# Side-chain edits in a nanobody modelled against bacterial thioredoxin

Target, bacterial thioredoxin: MVQLTRENFDEEVTEAVGRVLVDFWGPGCGPCRVMESVLEAVAARHPEVKVAQLDVAEHPDIAWAFRIVSVPTLLLFRDGVPVGEIVGAVPASRVEKLLAAA

Starting nanobody, 121 residues: QVQLVESGGGLVQAGGSLRLSCAASGFNSIVWRMEWYRQAPGKEREGVARIGFFGHGTRYADSVKGRFTISRDNAKNTVYLQMNSLKPEDTAVYYCNVEALVSVLSLESYWGQGTQVTVSA

This is the structural model for those sequences.
Amino acid sequence: MVQLTRENFDEEVTEAVGRVLVDFWGPGCGPCRVMESVLEAVAARHPEVKVAQLDVAEHPDIAWAFRIVSVPTLLLFRDGVPVGEIVGAVPASRVEKLLAAA
Amino acid sequence: QVQLVESGGGLVQAGGSLRLSCAASGFNSIVWRMEWYRQAPGKEREGVARIGFFGHGTRYADSVKGRFTISRDNAKNTVYLQMNSLKPEDTAVYYCNVEALVSVLSLESYWGQGTQVTVSA
Repeated sequence: MVQLTRENFDEEVTEAVGRVLVDFWGPGCGPCRVMESVLEAVAARHPEVKVAQLDVAEHPDIAWAFRIVSVPTLLLFRDGVPVGEIVGAVPASRVEKLLAAA
Repeated sequence: QVQLVESGGGLVQAGGSLRLSCAASGFNSIVWRMEWYRQAPGKEREGVARIGFFGHGTRYADSVKGRFTISRDNAKNTVYLQMNSLKPEDTAVYYCNVEALVSVLSLESYWGQGTQVTVSA
């Protein structure tokens, strides 16, 4: 999965064509590890969807900019526009449902 | 209230240069992106140059690559378009468009009034 920074966020997410799932996560977060495993499975089933991660402890300015108040939070971007959000760890079926609605 | 003020347009001879500015006021977000668009008479408005939300990820129309450069000054909330090697076909009204995050799932789009660029042969 792509590791996001301030330097690559525009290119990897907001200037990218297609769908990008961004996992906002933090250290010491058990539910974040659960969500990472879910996202690995979703990524394997959907090679057309980019899956990326943002460490909110290392990049609090990006997390603040997108109004992220808790982790894990998953944002779905389509052609650079945020179009969906899931707060908290969820099963893969909820992530699949988010992708289908976009 | 967000307002965009374009400046720097004018009349210039082919081969010349102009620097357009778009000064944004009324918002203090560091998360906004900007595009320059242009519209020539009788033609559709087209994107010219874009700079991303964090000041990276620049993109250009093929017709202006290597001649135009988009940049931003975050301290002044201003975006620039440096236009070099201008051609008569660059003649158009140039518009500034800003997209800003107003909530996690809501982008709002703001447009300037435009500035005329005329390139004479």

The site on the target combined a helical surface (F9, D10, T14, E15, I62, A65, F66), strand residues (L75, V81 to E85) and loop residues such as R6 and R67. In the starting model, the binder's CDR2 hydrogen-bonded to target D10, its R50 and R59 formed salt bridges with target E15, and its CDR3 lay against the strands.

All structures and outcomes here were computed, not measured. Residues are numbered sequentially along each chain, not by an antibody scheme. Each variant was made from, and compared with, the best design up to that point, called the baseline.

## G52->Y, G55->E and L105->Y

With G52->Y, G55->E and L105->Y, predicted binding went down sharply, and the baseline was kept. In CDR2, G52 had sat at the edge of target D10 and E15, and G55 had made a backbone hydrogen bond to D10. In CDR3, L105 had rested on target P82, V83 and G84. The variant could not be placed reliably, so its contacts were unknown. Crowding by the tyrosines or repulsion between the new glutamate and D10 may have contributed.

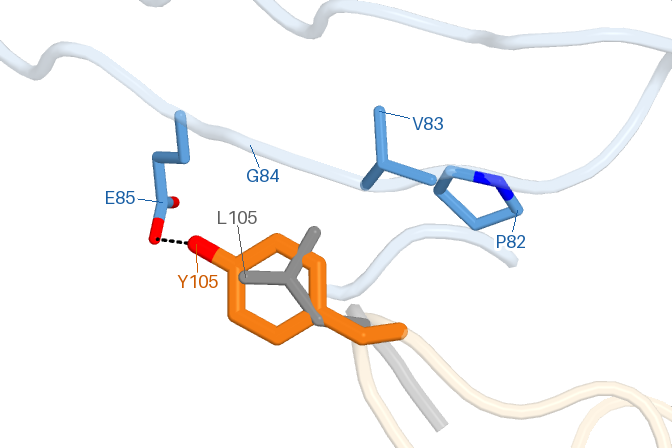
L105->Y beside target P82, V83, G84 and E85, with the old side chain gray, the new one orange and target residues blue. Each close-up shows one of several predicted models, with close polar atoms joined by dashes; the description keeps to bonds found in a majority of the models.

## F53->W

F53->W yielded a binder predicted to be about equivalent to the baseline, and was not retained. This CDR2 position kept its backbone hydrogen bond to target D10. The phenylalanine had leaned on target T14, whereas the larger indole reached target I62 and A65. One nonpolar contact surface seemed to have been traded for another.

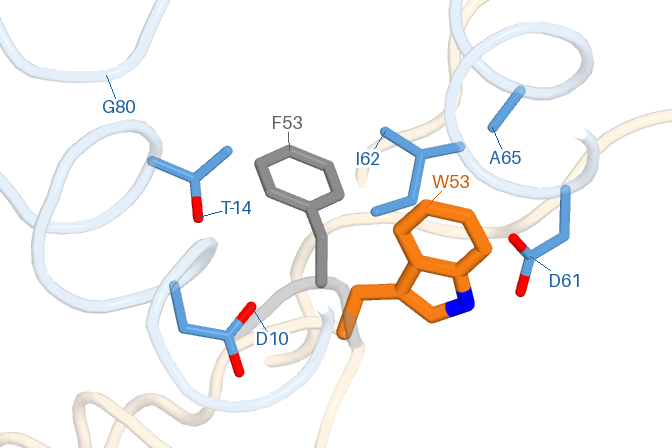
F53->W with target D10, T14, I62 and A65.

## G55->R, L101->E and S103->D

For G55->R, L101->E and S103->D, modelled binding got much worse, and the edits were discarded. G55 had bonded to target D10 through its backbone. In CDR3, L101 had covered target F66 and made a backbone hydrogen bond to target R67, which S103 only grazed. No dependable complex was obtained. Although the new charges looked complementary to D10 and R67, a carboxylate against F66 may have been costly, as may the loss of glycine's flexibility.

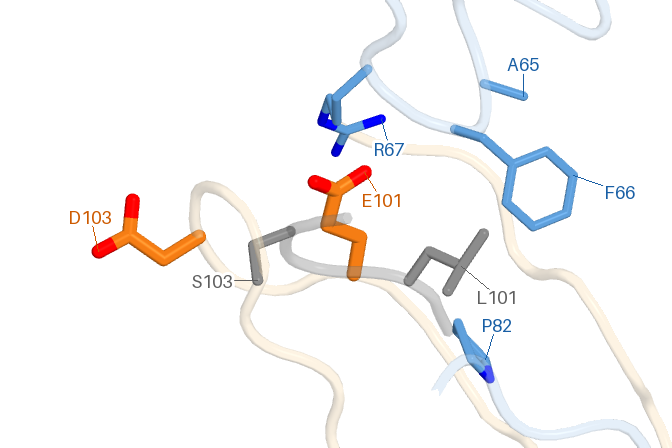
L101->E and S103->D laid onto the baseline pose, near target F66, R67 and P82.

## I30->T, G52->I and S103->G

The variant carrying I30->T, G52->I and S103->G showed a loss in predicted binding and was set aside. I30 in CDR1 had made no consistent target contact, while G52 and S103 had only skirted the target, at D10 and E15 and at R67 respectively. The variant's position on the target was uncertain. A branched side chain at 52 may have crowded the interface, but the edits could not be separated.

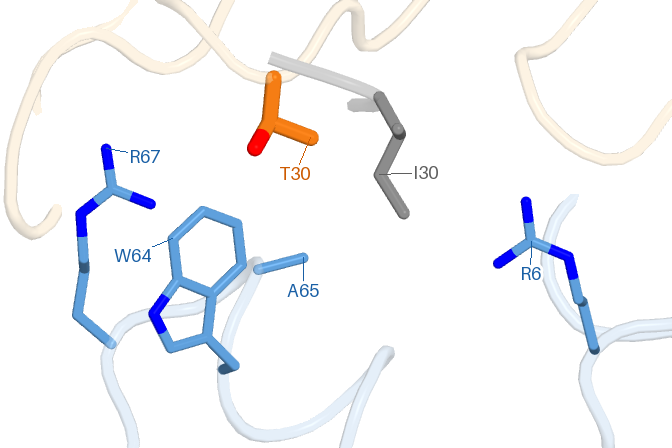
I30->T laid onto the baseline pose, near target W64, A65 and R67.

## F53->L, S103->T and L107->I

With F53->L, S103->T and L107->I, predicted binding stayed roughly level, and the baseline was unchanged. L53 kept the backbone bond to target D10 but lost the contact with T14. In CDR3, T103 remained marginal to target R67, and I107 met target V81 as the leucine had. Binder W32 gained contact with target G80 and V81, perhaps offsetting the loss.

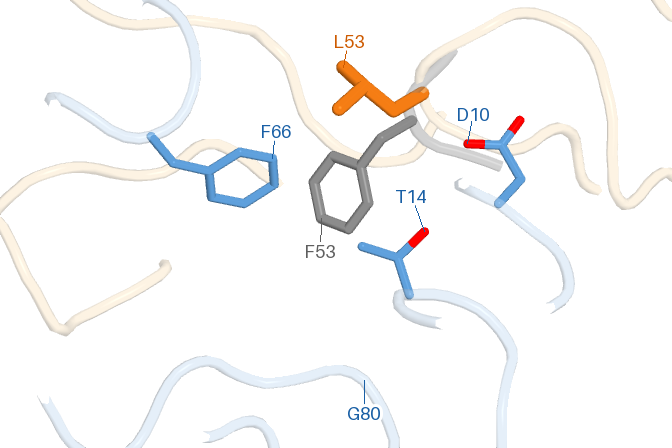
F53->L with target D10, T14, F66 and G80.

## G52->A

G52->A gave a binder expected to match the baseline, and was not carried forward. Where glycine had hardly reached target D10 and E15, alanine fitted against both and against T14. In CDR3, L101 gained target P82 but lost its backbone bond to R67, and V104 left target E85. There appeared to be room for a methyl group, with no net benefit.

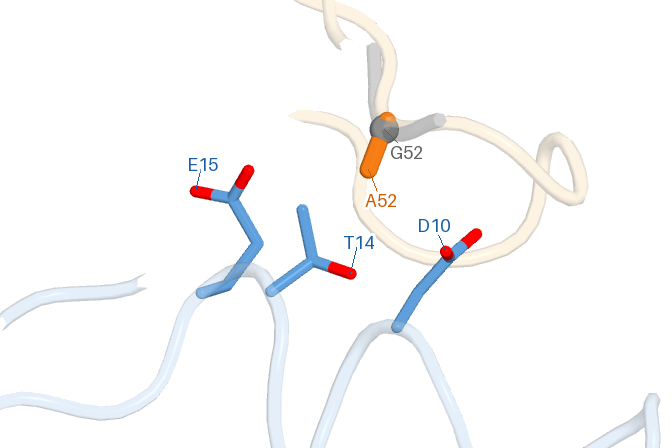
G52->A with target D10, T14 and E15.

## G52->K

For G52->K, modelled binding got worse, and glycine was kept. The nearby target D10 and E15 might have suited a positive charge, yet the variant had no reliable binding geometry. Together with the tolerated alanine and the poorer variants containing tyrosine or isoleucine, this suggested that space at 52 was limited.

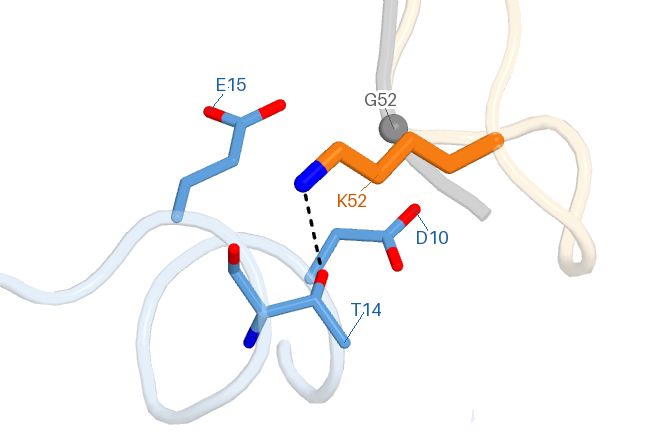
G52->K with target D10, T14 and E15.

## F53->W, F54->L and V102->P

The combination of F53->W, F54->L and V102->P produced a gain in predicted binding and became the baseline. F54 had spread over target R6, F9, D10, I62 and F66, whereas the smaller L54 lay against R6 and F9. W53 left target T14 for F9, I62, A65 and F66. Both positions kept their backbone bonds to D10. Since tryptophan alone had been neutral, the leucine may have made room for it in this hydrophobic patch.

In CDR3, P102 formed a backbone hydrogen bond to target R67, which valine had only brushed. Binder L101 lost its own bond to R67 and its contact with F66, and V104 left target E85. Binder I30 gained target F66, and binder R33 settled against target T14 and E15. No single edit could be credited from this variant.

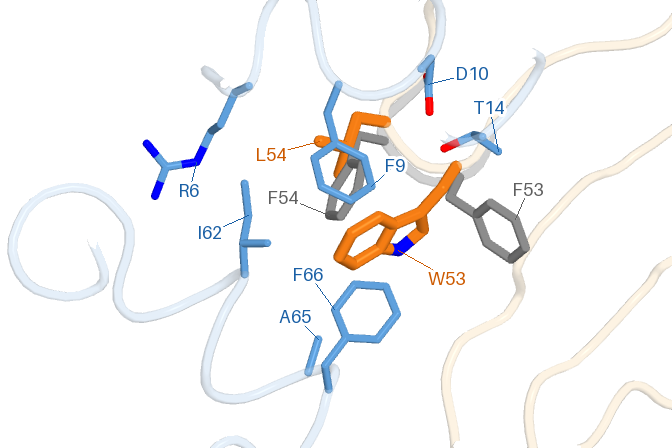
F54->L and F53->W with target R6, F9, D10, I62, A65 and F66.

## I30->Y, I51->Y and L107->S

With I30->Y, I51->Y and L107->S, predicted binding fell steeply, and none was kept. I30 had lain against target A65 and F66, L107 against target V81, and I51 in CDR2 had been marginal to target E15. The complex could not be modelled with confidence. The tyrosines may have been too bulky, and serine would offer V81 little nonpolar surface.

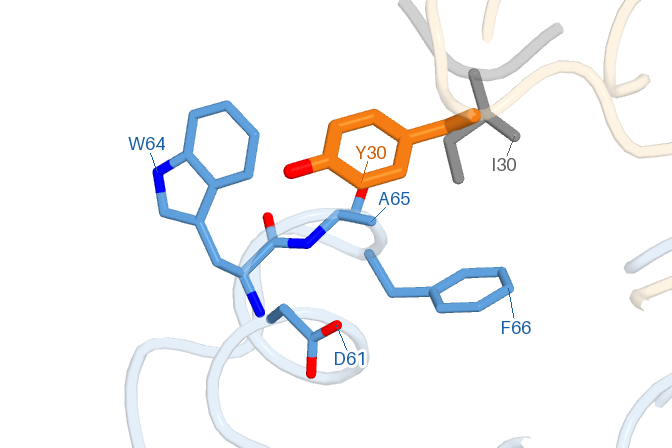
I30->Y laid onto the baseline pose, near target W64, A65 and F66.

## L101->V, L105->R and L107->G

L101->V, L105->R and L107->G yielded a far looser predicted binder, and the baseline stood. These CDR3 leucines had covered the target's strand, with L101 on P82, L105 on V83 and G84, and L107 on V81. No trustworthy placement emerged. Shortening, charging and removing these side chains all at once probably stripped the loop of its hydrophobic hold.

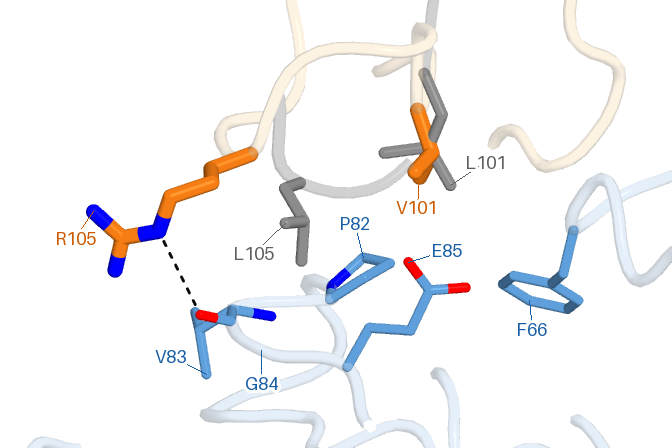
L105->R and L101->V with target F66, P82, V83, G84 and E85.

## W53->F, L54->F and S103->G

For W53->F, L54->F and S103->G, modelled binding worsened, and the edits were dropped. F53 kept the backbone bond to target D10 but lost tryptophan's contacts with F9, I62, A65 and F66. F54 added target D10 and I62 to its packing, and G103 lost the faint contact with target R67. Binder I30 left target F66, and binder R33 left target E15 and G80. Restoring the original phenylalanines seemed to leave the hydrophobic patch less well filled.

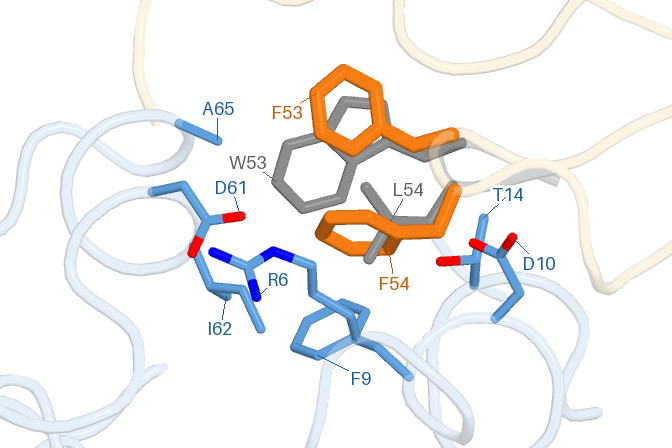
L54->F and W53->F with target R6, F9, D10, I62 and A65.

## N28->T

The N28->T variant showed a gain in predicted binding and became the baseline. Asparagine and threonine at this CDR1 position both lay at the fringe of target R67, so the contacts did not explain the result. The branched threonine may have influenced the loop's shape.

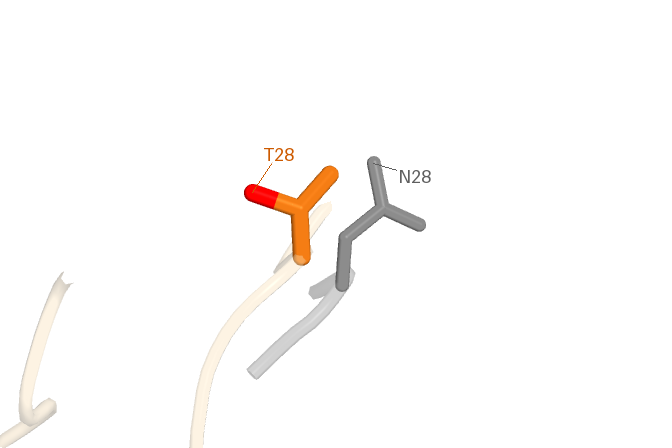
N28->T, with no target residue close enough to be drawn.

## L54->F

With L54->F, predicted binding went down, and leucine was kept. The phenylalanine retained the contacts with target R6 and F9 and the backbone bond to D10, and added I62. Binder G57 also gained a backbone bond to target E11, and V104 reached target F66. These additions did not account for the loss. The single edit did show that leucine was favored in this background, possibly because a second ring fitted poorly beside W53.

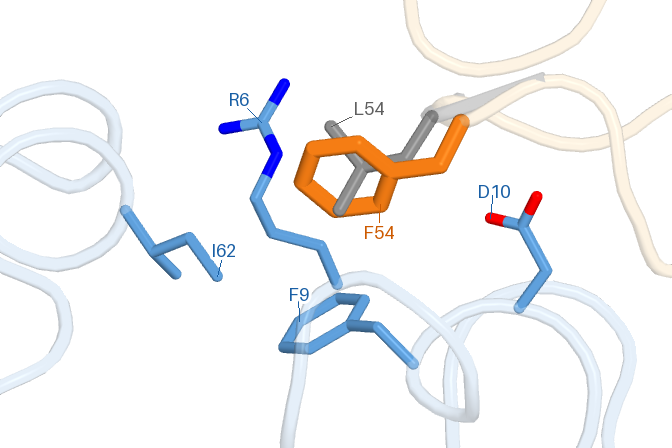
L54->F with target R6, F9, D10 and I62.

## W53->F, L54->F and V104->P

W53->F, L54->F and V104->P gave a much weaker predicted binder and were not adopted. F53 again lost target F9, I62, A65 and F66, while F54 added D10 and I62, and both backbone bonds to D10 survived. P104 met target R67, where valine had made no consistent contact. Binder I30 left target F66, and binder R33 left target E15. The drop exceeded that for L54->F alone, implicating the smaller ring at 53, the rigid proline in CDR3, or both.

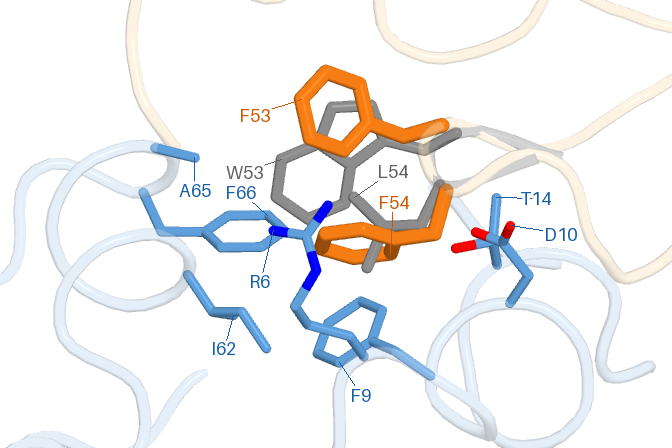
L54->F and W53->F with target R6, F9, D10, I62, A65 and F66.

## S29->G

For S29->G, modelled binding got better, and the variant became the baseline. Neither residue at this CDR1 position made lasting contact with the target, but binder V104 now rested against target F66 and R67. The effect was presumably indirect, perhaps because glycine allowed a backbone shape that let the neighboring loops settle.

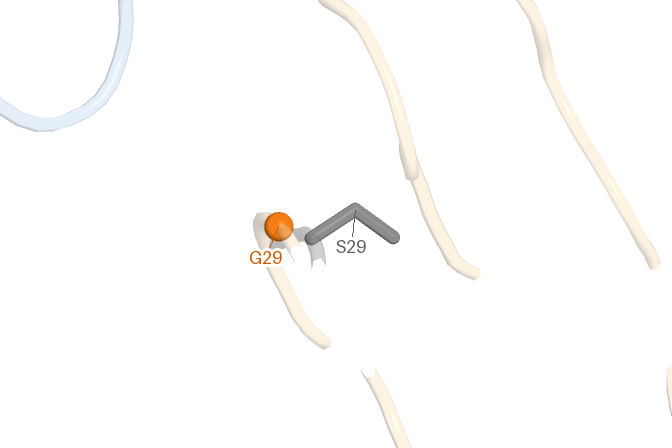
S29->G, with no target residue near enough to be shown.

## I51->L

The I51->L variant showed a loss in predicted binding, and isoleucine was retained. Both isomers were marginal to target E15, and binder W32 gained contact with target F9, so the contacts offered no explanation. Isoleucine's branching may have better supported the base of CDR2.

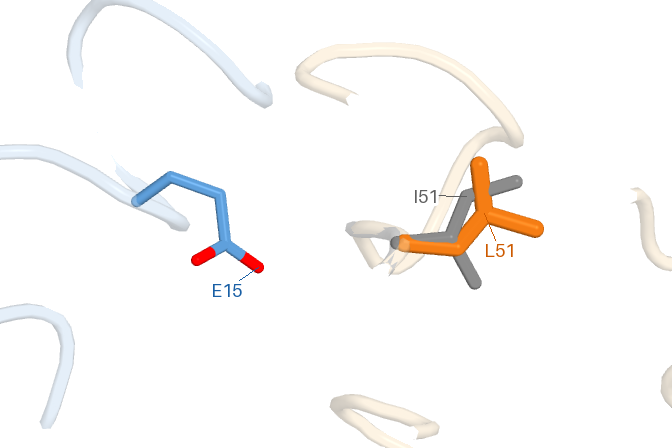
I51->L beside target E15.

## G29->A, W53->Y and L54->F

With G29->A, W53->Y and L54->F, predicted binding fell markedly, and the baseline was kept. A29 grazed target R67, which glycine had not. Y53 held the backbone bond to target D10 but lost F9, I62, A65 and F66, while F54 added packing against D10 to leucine's contacts with R6, F9 and I62. Binder I30 left target F66, and V104 left target R67. Tyrosine apparently did not substitute for the indole, although the other edits may have shared the cost.

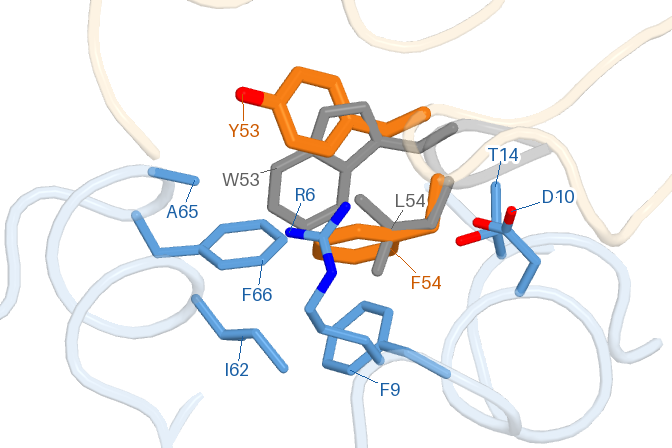
L54->F and W53->Y with target R6, F9, D10, I62, A65 and F66.

## The resulting design

The best design carried N28->T, S29->G, F53->W, F54->L and V102->P. It was predicted to bind far better than the starting nanobody, and its interface was modelled with confidence.

Final sequence: QVQLVESGGGLVQAGGSLRLSCAASGFTGIVWRMEWYRQAPGKEREGVARIGWLGHGTRYADSVKGRFTISRDNAKNTVYLQMNSLKPEDTAVYYCNVEALPSVLSLESYWGQGTQVTVSA

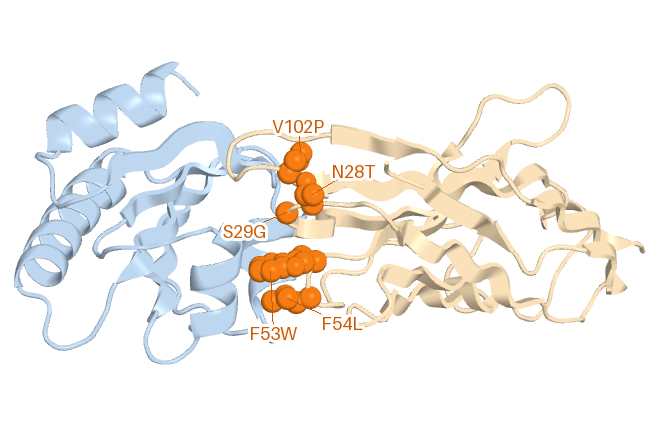
The whole final complex, with the target pale blue, the binder pale orange and the side chains that differ from the start as orange spheres.

## What the predictions favored

The predictions favored filling the target's hydrophobic patch of F9, I62, A65 and F66 with tryptophan at binder position 53, paired with leucine at 54 and flanked by nonpolar I30 and W32. The backbone of binder residues 53 to 56 held target D10. Binder R50 supplied a positive charge for target E15, while R33 and R59 hydrogen-bonded to the target backbone. In CDR3, aliphatic side chains at 101, 105 and 107 covered target V81 to G84, and V104 met F66, R67 and L75. Threonine at 28 and glycine at 29 each helped, apparently indirectly, whereas proline at 102 was never tested alone.

The models disfavored phenylalanine at 54 in the improved background, leucine at 51, and the side chains larger than alanine tried at 52. Variants that replaced G55 with a charged residue, or made the CDR3 leucines charged, polar or aromatic, also fared poorly, though always alongside other edits. Added contacts alone did not reliably signal better predicted binding.